Minibinder design against the antirestriction protein ArdA

Target, ArdA from Streptococcus: MVNFSDEPRRDSVTFFEQILARHDKIFTYQELDNFVYELLLEDGTKYLVWLTNKYTVSINDVVEKIAEGLDALVTISGWNDYTYEAKEYALQQHFGLFKIREFMGALNYPDPSQYYMEIDEEDGKRLYGEHGYKFD

Starting binder: NDILEEILKKLNELEKELDKAKDEKSRYKVEKKFEKVQKFFQKLYRKEGIFDEEVFRQTIKVRKKLRKQ

Folding the sequences together gives this model.
């Protein structure tokens, strides 16, 4: 039986928590219910993040998590992605929508929600910044 | 609660020790004591959701002083 759960796998949760514990901008964190994490950032800001294993995050997922009062959504697996529409909406709403590598870079910026990685389509190298990413 | 007050008291004592530290040996001793207190406070938040704004601000203050010198 194939288990295609939107829930993060145990090893993904362990990996994510190791990132939280090691990130320079995160003072500490607490796991709440349903894979929501409350991060206490070094500047005193509390940042609510939902960790998901959804294969493709859509605009509806972003709308739902904003309505729940969260600040961000992180996809943990390298196979997971989000739609162009979801990312554009998240940017407009100042809601963080990230793959894990974007999440790690975003916390170094004053408004993490505006961070994304730009990918050069010819050589696949990543660029970073507050703009300039490309969707497929 | 009593544990957060005790952490704050220890942090205040460490700040005073750090302000008086004259050499690297004294500074290193303060740093090691601070690391233990910081880890304990971080664990209270992580494991039990216990947080205090004054304790947090004092923790960051001492941490920044240690980084400057």

All structures and binding outcomes here are computed predictions, not measurements.

1. With alanine in place of Gly49 and methionine in place of Phe56, predicted binding is much lower than for the starting binder, the initial reference. Loop residue Gly49 only grazes target Gln30, whereas Phe56, in helix 3, rests against target Phe27, Leu40, Glu42 and Gly44. The candidate cannot be placed reliably on the target. Losing the broad aromatic ring is a plausible cause, although the loop change may contribute.

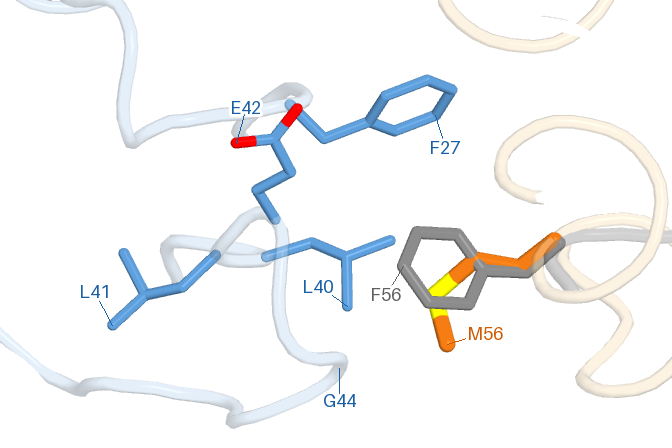
Methionine (orange) in place of Phe56 (gray), overlaid on the reference pose near target Phe27, Leu40 and Glu42 (blue). Only one of the repeated predictions is pictured each time, with dashes for its possible hydrogen bonds; the text follows the consensus of the predictions, so the two can differ.

2. The complex with histidine in place of Tyr45 and asparagine in place of Gly49 is predicted to be looser. In the reference, Tyr45 of helix 2 lies against target Thr28, Tyr29, Gln30 and Leu40 and hydrogen-bonds to target Glu38. The shorter histidine may not span this patch, but paired changes and an uncertain structure leave the cause open.

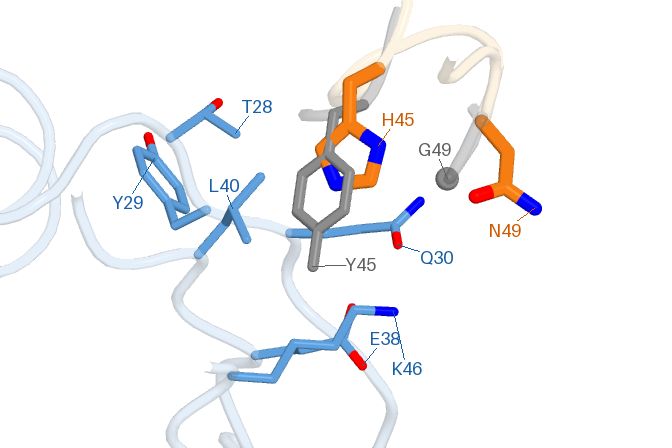
Histidine and asparagine in place of Tyr45 and Gly49, near target Gln30, Glu38 and Leu40.

3. The candidate with tyrosine in place of Glu48 is expected to bind about as well as the reference. Either side chain at this helix 2 position only brushes target Gln30, so the ring appears to add no useful surface.

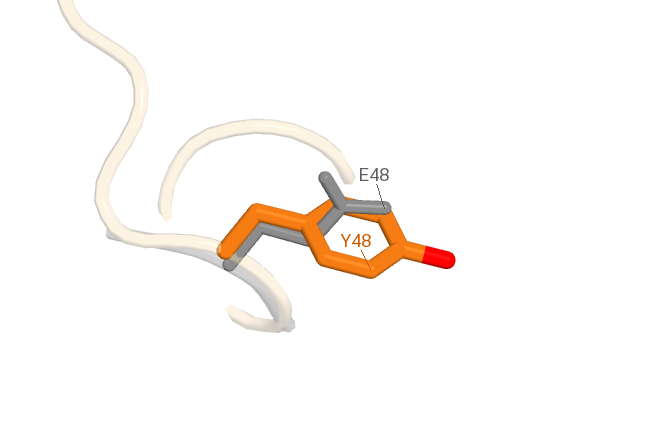
Tyrosine in place of Glu48, with no target residue close enough to draw.

4. Valine in place of both Gln42 and Ile60 gives essentially no change in computed affinity. In helix 2, Val42 stays against target Phe27 and Thr28 without the glutamine's hydrogen bonds; in helix 3, Val60 still meets target Phe27 and Glu42. Binder Arg63 gains a hydrogen bond to the backbone of target Ile26, and binder Arg67 a salt bridge to target Asp24, while binder Tyr45 and Arg46 leave target Tyr29. Gains and losses may cancel, and the reference stays.

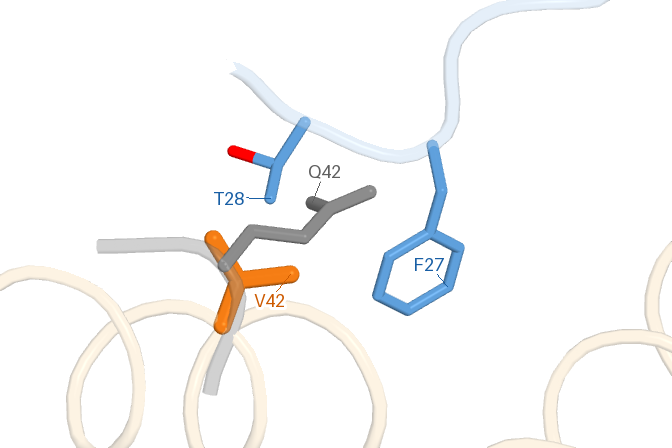
Valine in place of Gln42, beside target Phe27 and Thr28.

5. With alanine in place of Arg63, predicted binding is lower. This helix 3 arginine forms a salt bridge with target Glu42, and the candidate has no dependable binding arrangement. Alanine removes both charge and bulk, and either loss could matter.

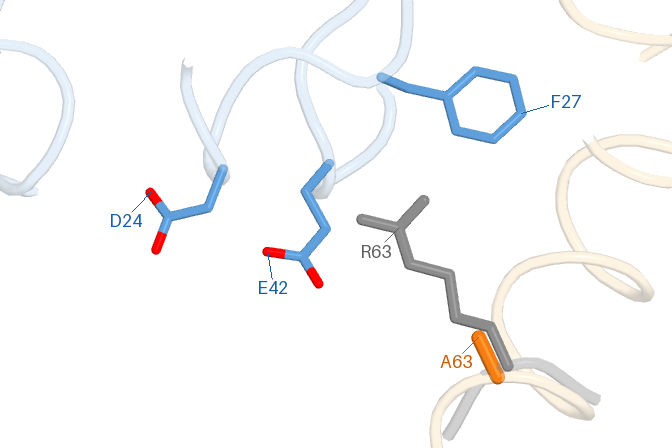
Alanine in place of Arg63, near target Asp24, Phe27 and Glu42.

6. The complex with lysine in place of Gln38 and isoleucine in place of Arg63 is predicted to be tighter. Lys38, in helix 2, keeps the contact with target Phe27. Ile63 gives up the salt bridge to target Glu42 and joins the side chains around Phe27. Nonpolar cover for that ring may be worth more than the charge pair, though neither change is tested alone. This candidate becomes the reference.

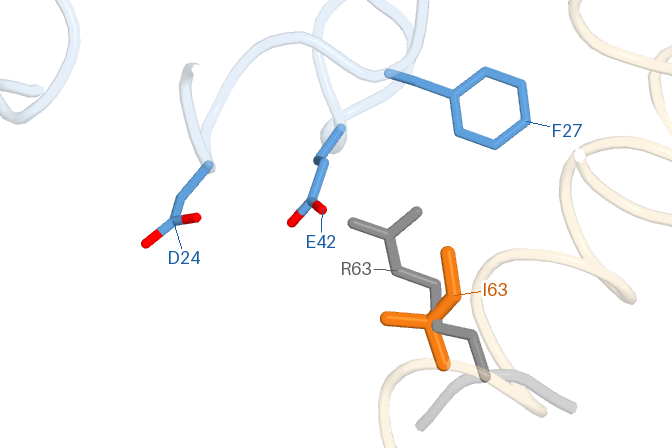
Isoleucine in place of Arg63, near target Asp24, Phe27 and Glu42.

7. The candidate with tyrosine in place of Phe41 and alanine in place of Arg46, both in helix 2, is expected to bind far worse. Tyr41 still meets target Phe27, but Ala46 only skims target Thr28, Tyr29 and Gln30, where arginine leans on Tyr29. The backbone hydrogen bond between binder Gln42 and target Thr28 also disappears. The added hydroxyl and the shortened side chain could each be costly.

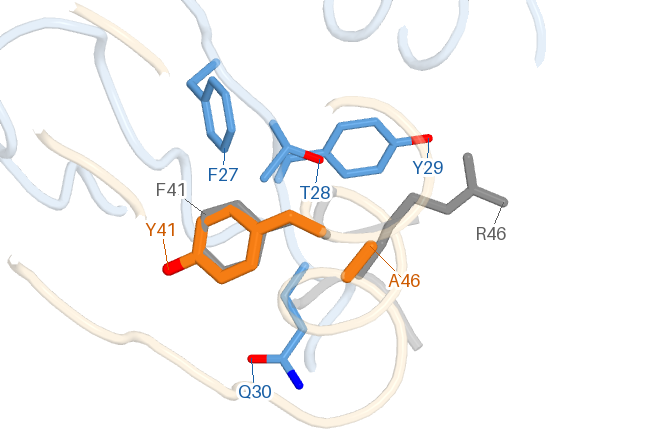
Tyrosine and alanine in place of Phe41 and Arg46, along target Phe27 to Gln30.

8. Tyrosine in place of Phe41 with phenylalanine in place of Tyr45 gives a loss in computed affinity. Both rings keep their packing, but Phe45 lacks the hydroxyl that bonds to target Glu38. Binder Gln42 again loses its backbone hydrogen bond to target Thr28, hinting that Tyr41, shared with the previous candidate, is partly responsible.

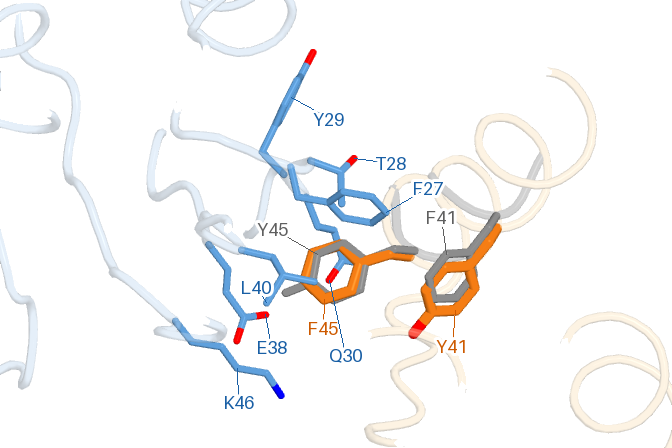
Tyrosine and phenylalanine in place of Phe41 and Tyr45, near target Phe27, Glu38 and Leu40.

9. With lysine in place of Glu48, predicted binding is steady. Contact with target Gln30 remains marginal despite the reversed charge, suggesting that this position lies too far out to matter. The reference keeps Glu48.

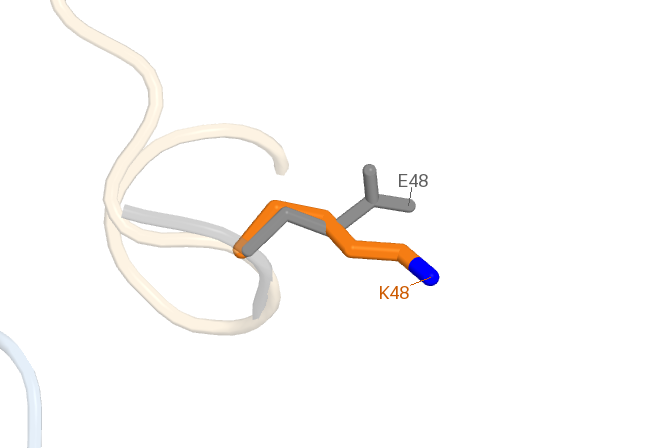
Lysine in place of Glu48, with no target residue close enough to draw.

10. The complex with tryptophan in place of Tyr45 and glycine in place of Arg67 is predicted to be much looser, and its geometry is unresolved. Tryptophan may fit poorly where tyrosine reaches target Glu38. Glycine removes the salt bridge from position 67 to target Glu42 and may also destabilize helix 3. The effects cannot be separated here.

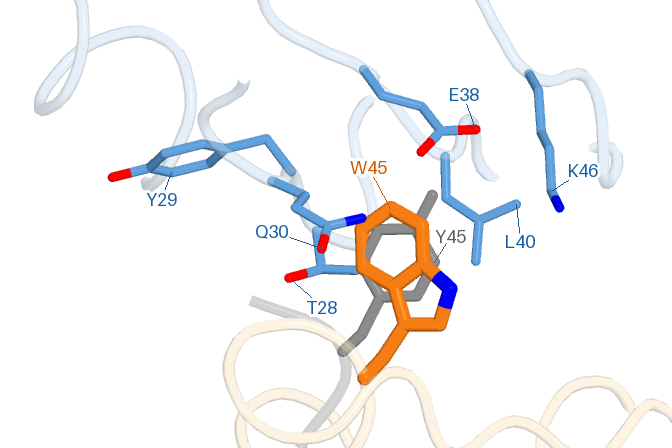
Tryptophan in place of Tyr45, near target Thr28, Glu38 and Leu40.

11. The candidate with tyrosine in place of Gln42 and glycine in place of Arg46 is expected to bind far worse. The original residues hold helix 2 against the target strand from Phe27 to Tyr29. A bulky ring might crowd that strand while glycine strips away packing, but no trustworthy structure emerges to check this.

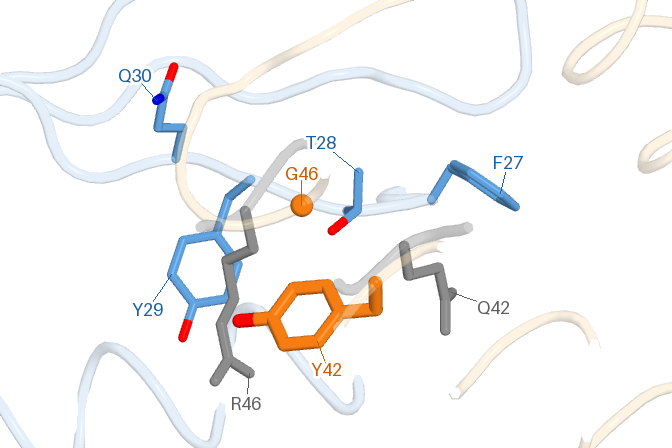
Tyrosine and glycine in place of Gln42 and Arg46, overlaid on the reference pose along target Phe27 to Gln30.

12. Glutamate in place of Arg67 gives a large loss in computed affinity. It replaces the salt-bridge partner of target Glu42 with a negative charge, with target Asp24 also nearby. Repulsion is a reasonable inference, although the candidate's placement is uncertain.

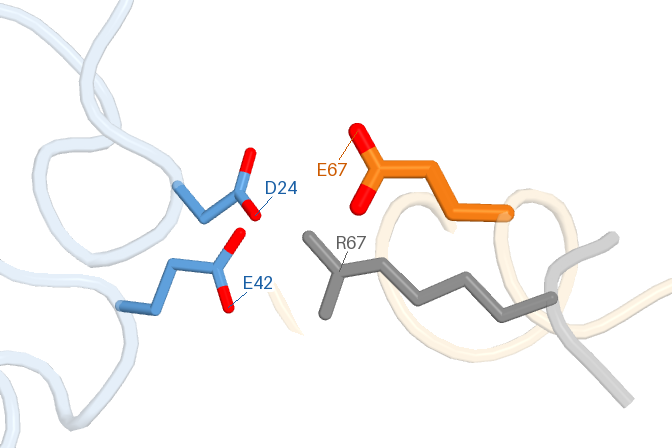
Glutamate in place of Arg67, overlaid on the reference pose near target Asp24 and Glu42.

13. With histidine in place of Arg46, predicted binding is higher. Where arginine contacts only target Tyr29, histidine lies along Thr28, Tyr29 and Gln30, hydrogen-bonding to Thr28 and the Tyr29 backbone. A compact polar ring seems to suit this strand. Elsewhere, binder Lys64 reaches target Glu42, and binder Arg67 gains packing and a salt bridge with target Asp24. Binder Gln42 loses its backbone bond to target Thr28, and binder Tyr45 leaves target Tyr29 and Gln30. His46 is carried into the reference.

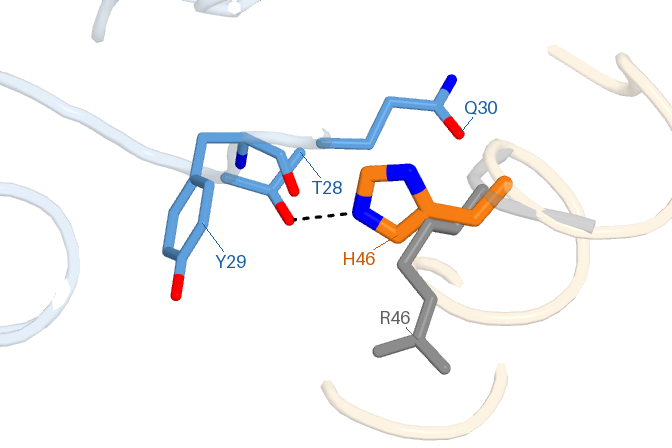
Histidine in place of Arg46, with the earlier binder overlaid on the new pose beside target Thr28, Tyr29 and Gln30.

14. The complex with methionine in place of Tyr45 is predicted to be looser. Methionine retains target Leu40 but loses Thr28, Lys46 and the hydrogen bond to Glu38. Binder His46 also parts from target Tyr29, and binder Lys64 from target Glu42. A flexible nonpolar chain apparently cannot replace the ring and its hydroxyl.

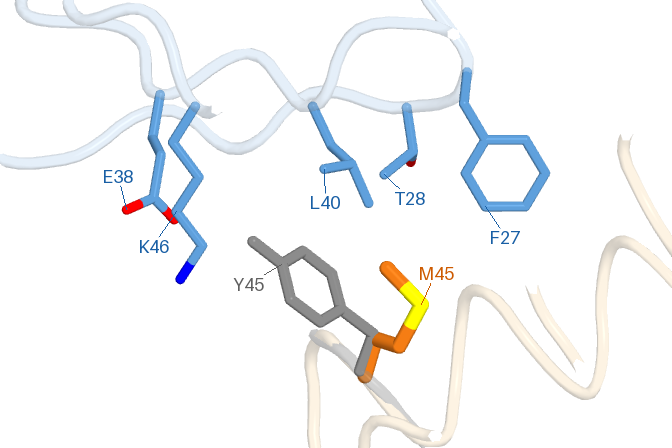
Methionine in place of Tyr45, near target Thr28, Glu38, Leu40 and Lys46.

15. The candidate with leucine in place of Phe56 and valine in place of Arg67 is expected to bind far worse, and it finds no convincing position on the target. Leucine offers less surface to target Phe27 and Leu40, and valine cannot pair with the charges of target Asp24 and Glu42. Either could explain the drop.

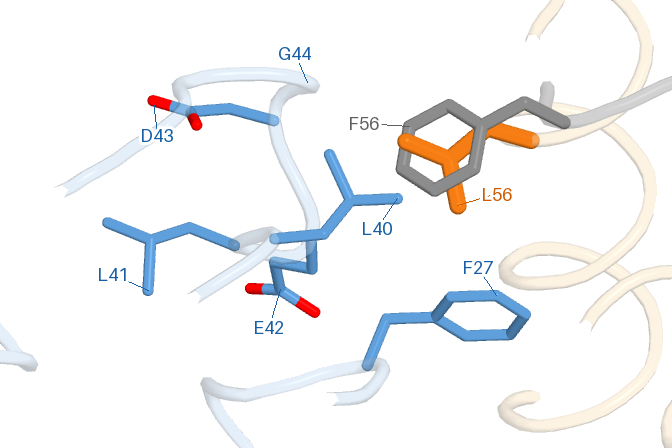
Leucine in place of Phe56, near target Phe27, Leu40, Glu42 and Gly44.

16. Asparagine in place of Arg67 gives a loss in computed affinity. The salt bridges to target Asp24 and Glu42 vanish, and no lasting contact replaces them. Asparagine probably lacks both the reach and the charge for this acidic patch.

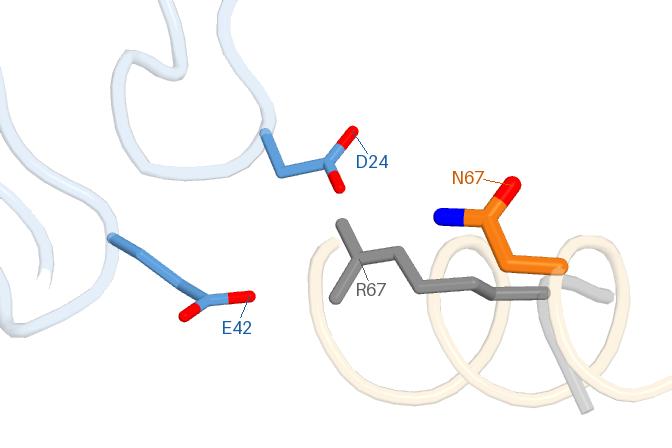
Asparagine in place of Arg67, near target Asp24 and Glu42.

17. With valine in place of both Gln42 and Ile60, now alongside Lys38, His46 and Ile63, predicted binding is higher. Val42 maintains contact with target Phe27 and Thr28, and Val60 with target Phe27 and Glu42. Binder Lys38 takes over the glutamine's hydrogen bond to the Phe27 backbone, while binder His46 loses its hydrogen bonds and its contact with target Tyr29. The handover may be why a pair that is neutral in candidate 4 helps here, though the contacts do not fully explain the gain. Both valines enter the reference.

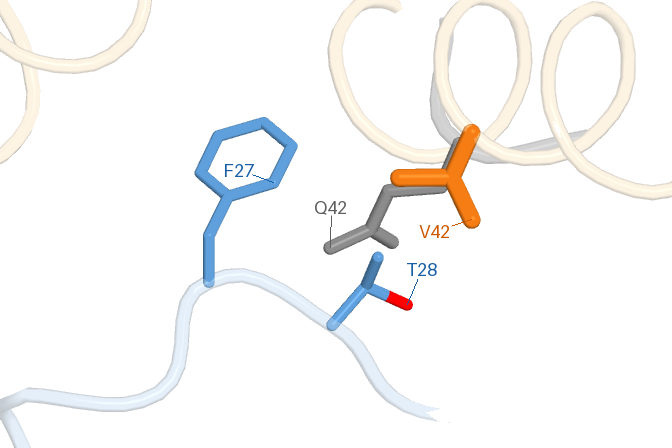
Valine in place of Gln42, beside target Phe27 and Thr28.

18. The complex with aspartate in place of His46 is predicted to be much looser. Aspartate hydrogen-bonds to target Gln30 but leaves Thr28. Binder Val42 also loses target Thr28, binder Lys38 its bond to target Phe27, and binder loop residue Phe51 its contact with target Leu40. A short, negative side chain may sit poorly against this acidic target and shift the wider interface.

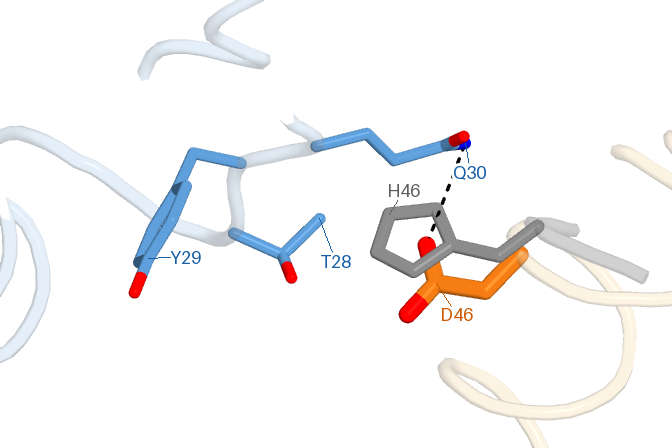
Aspartate in place of His46, beside target Thr28, Tyr29 and Gln30.

19. The candidate with glutamine in place of Arg67 is expected to bind far worse. Arginine lies against target Asp24, hydrogen-bonds to its backbone and forms a salt bridge with target Glu42; glutamine scarcely reaches Asp24. Polarity without length and positive charge again seems insufficient.

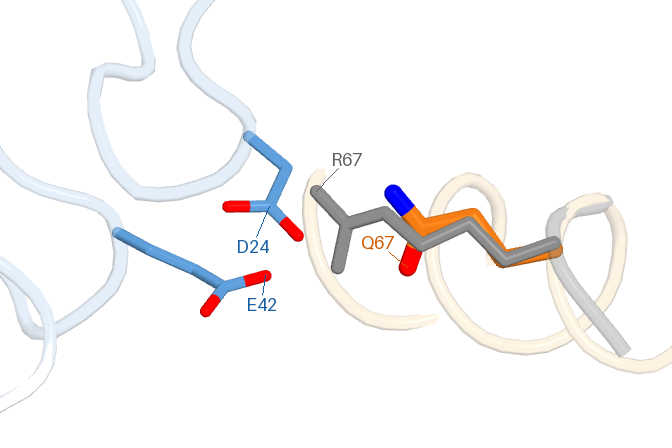
Glutamine in place of Arg67, near target Asp24 and Glu42.

The best design overall is candidate 17, which carries Lys38, Val42, His46, Val60 and Ile63. It is predicted to bind far better than the starting binder, through a confidently modelled interface.

Final binder: NDILEEILKKLNELEKELDKAKDEKSRYKVEKKFEKVKKFFVKLYHKEGIFDEEVFRQTVKVIKKLRKQ

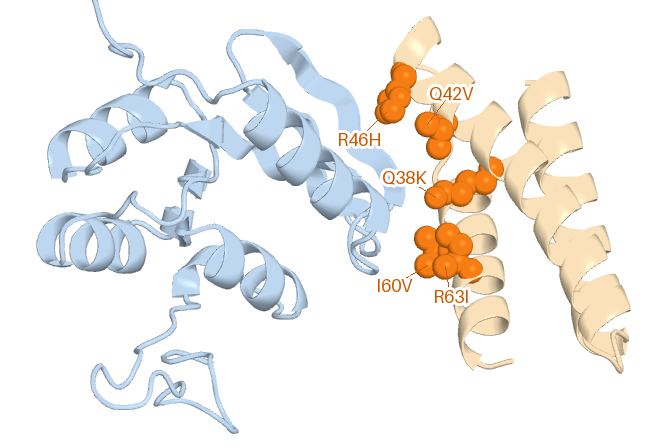
The final complex, with the target pale blue, the binder pale orange and the side chains that differ from the start as orange spheres.

The predictions favor a binder that surrounds target Phe27 with nonpolar surface, supplied by Phe41, Val42, Phe56, Thr59, Val60 and Ile63, while binder Lys38 bonds to its backbone. The evidence for Lys38 with Ile63, and for the two valines, comes only from pairs, and the valines help only in the later background. Binder Phe51 and Phe56 cover target Leu40. Along the target's strands, the favored binder residues are tyrosine at 45, whose hydroxyl reaches target Glu38, and histidine at 46, against target Thr28 and Gln30. Position 67 calls for arginine's length and charge beside target Asp24 and Glu42, whereas position 48 tolerates both replacements tried.

The predictions disfavor neutral or acidic residues at binder position 67, aspartate at 46, methionine at 45 and alanine at 63. Replacing Phe41 or Phe56, putting other rings at 45 or tyrosine at 42, and shrinking 46 to alanine or glycine also look unfavorable, though each is seen only alongside another change.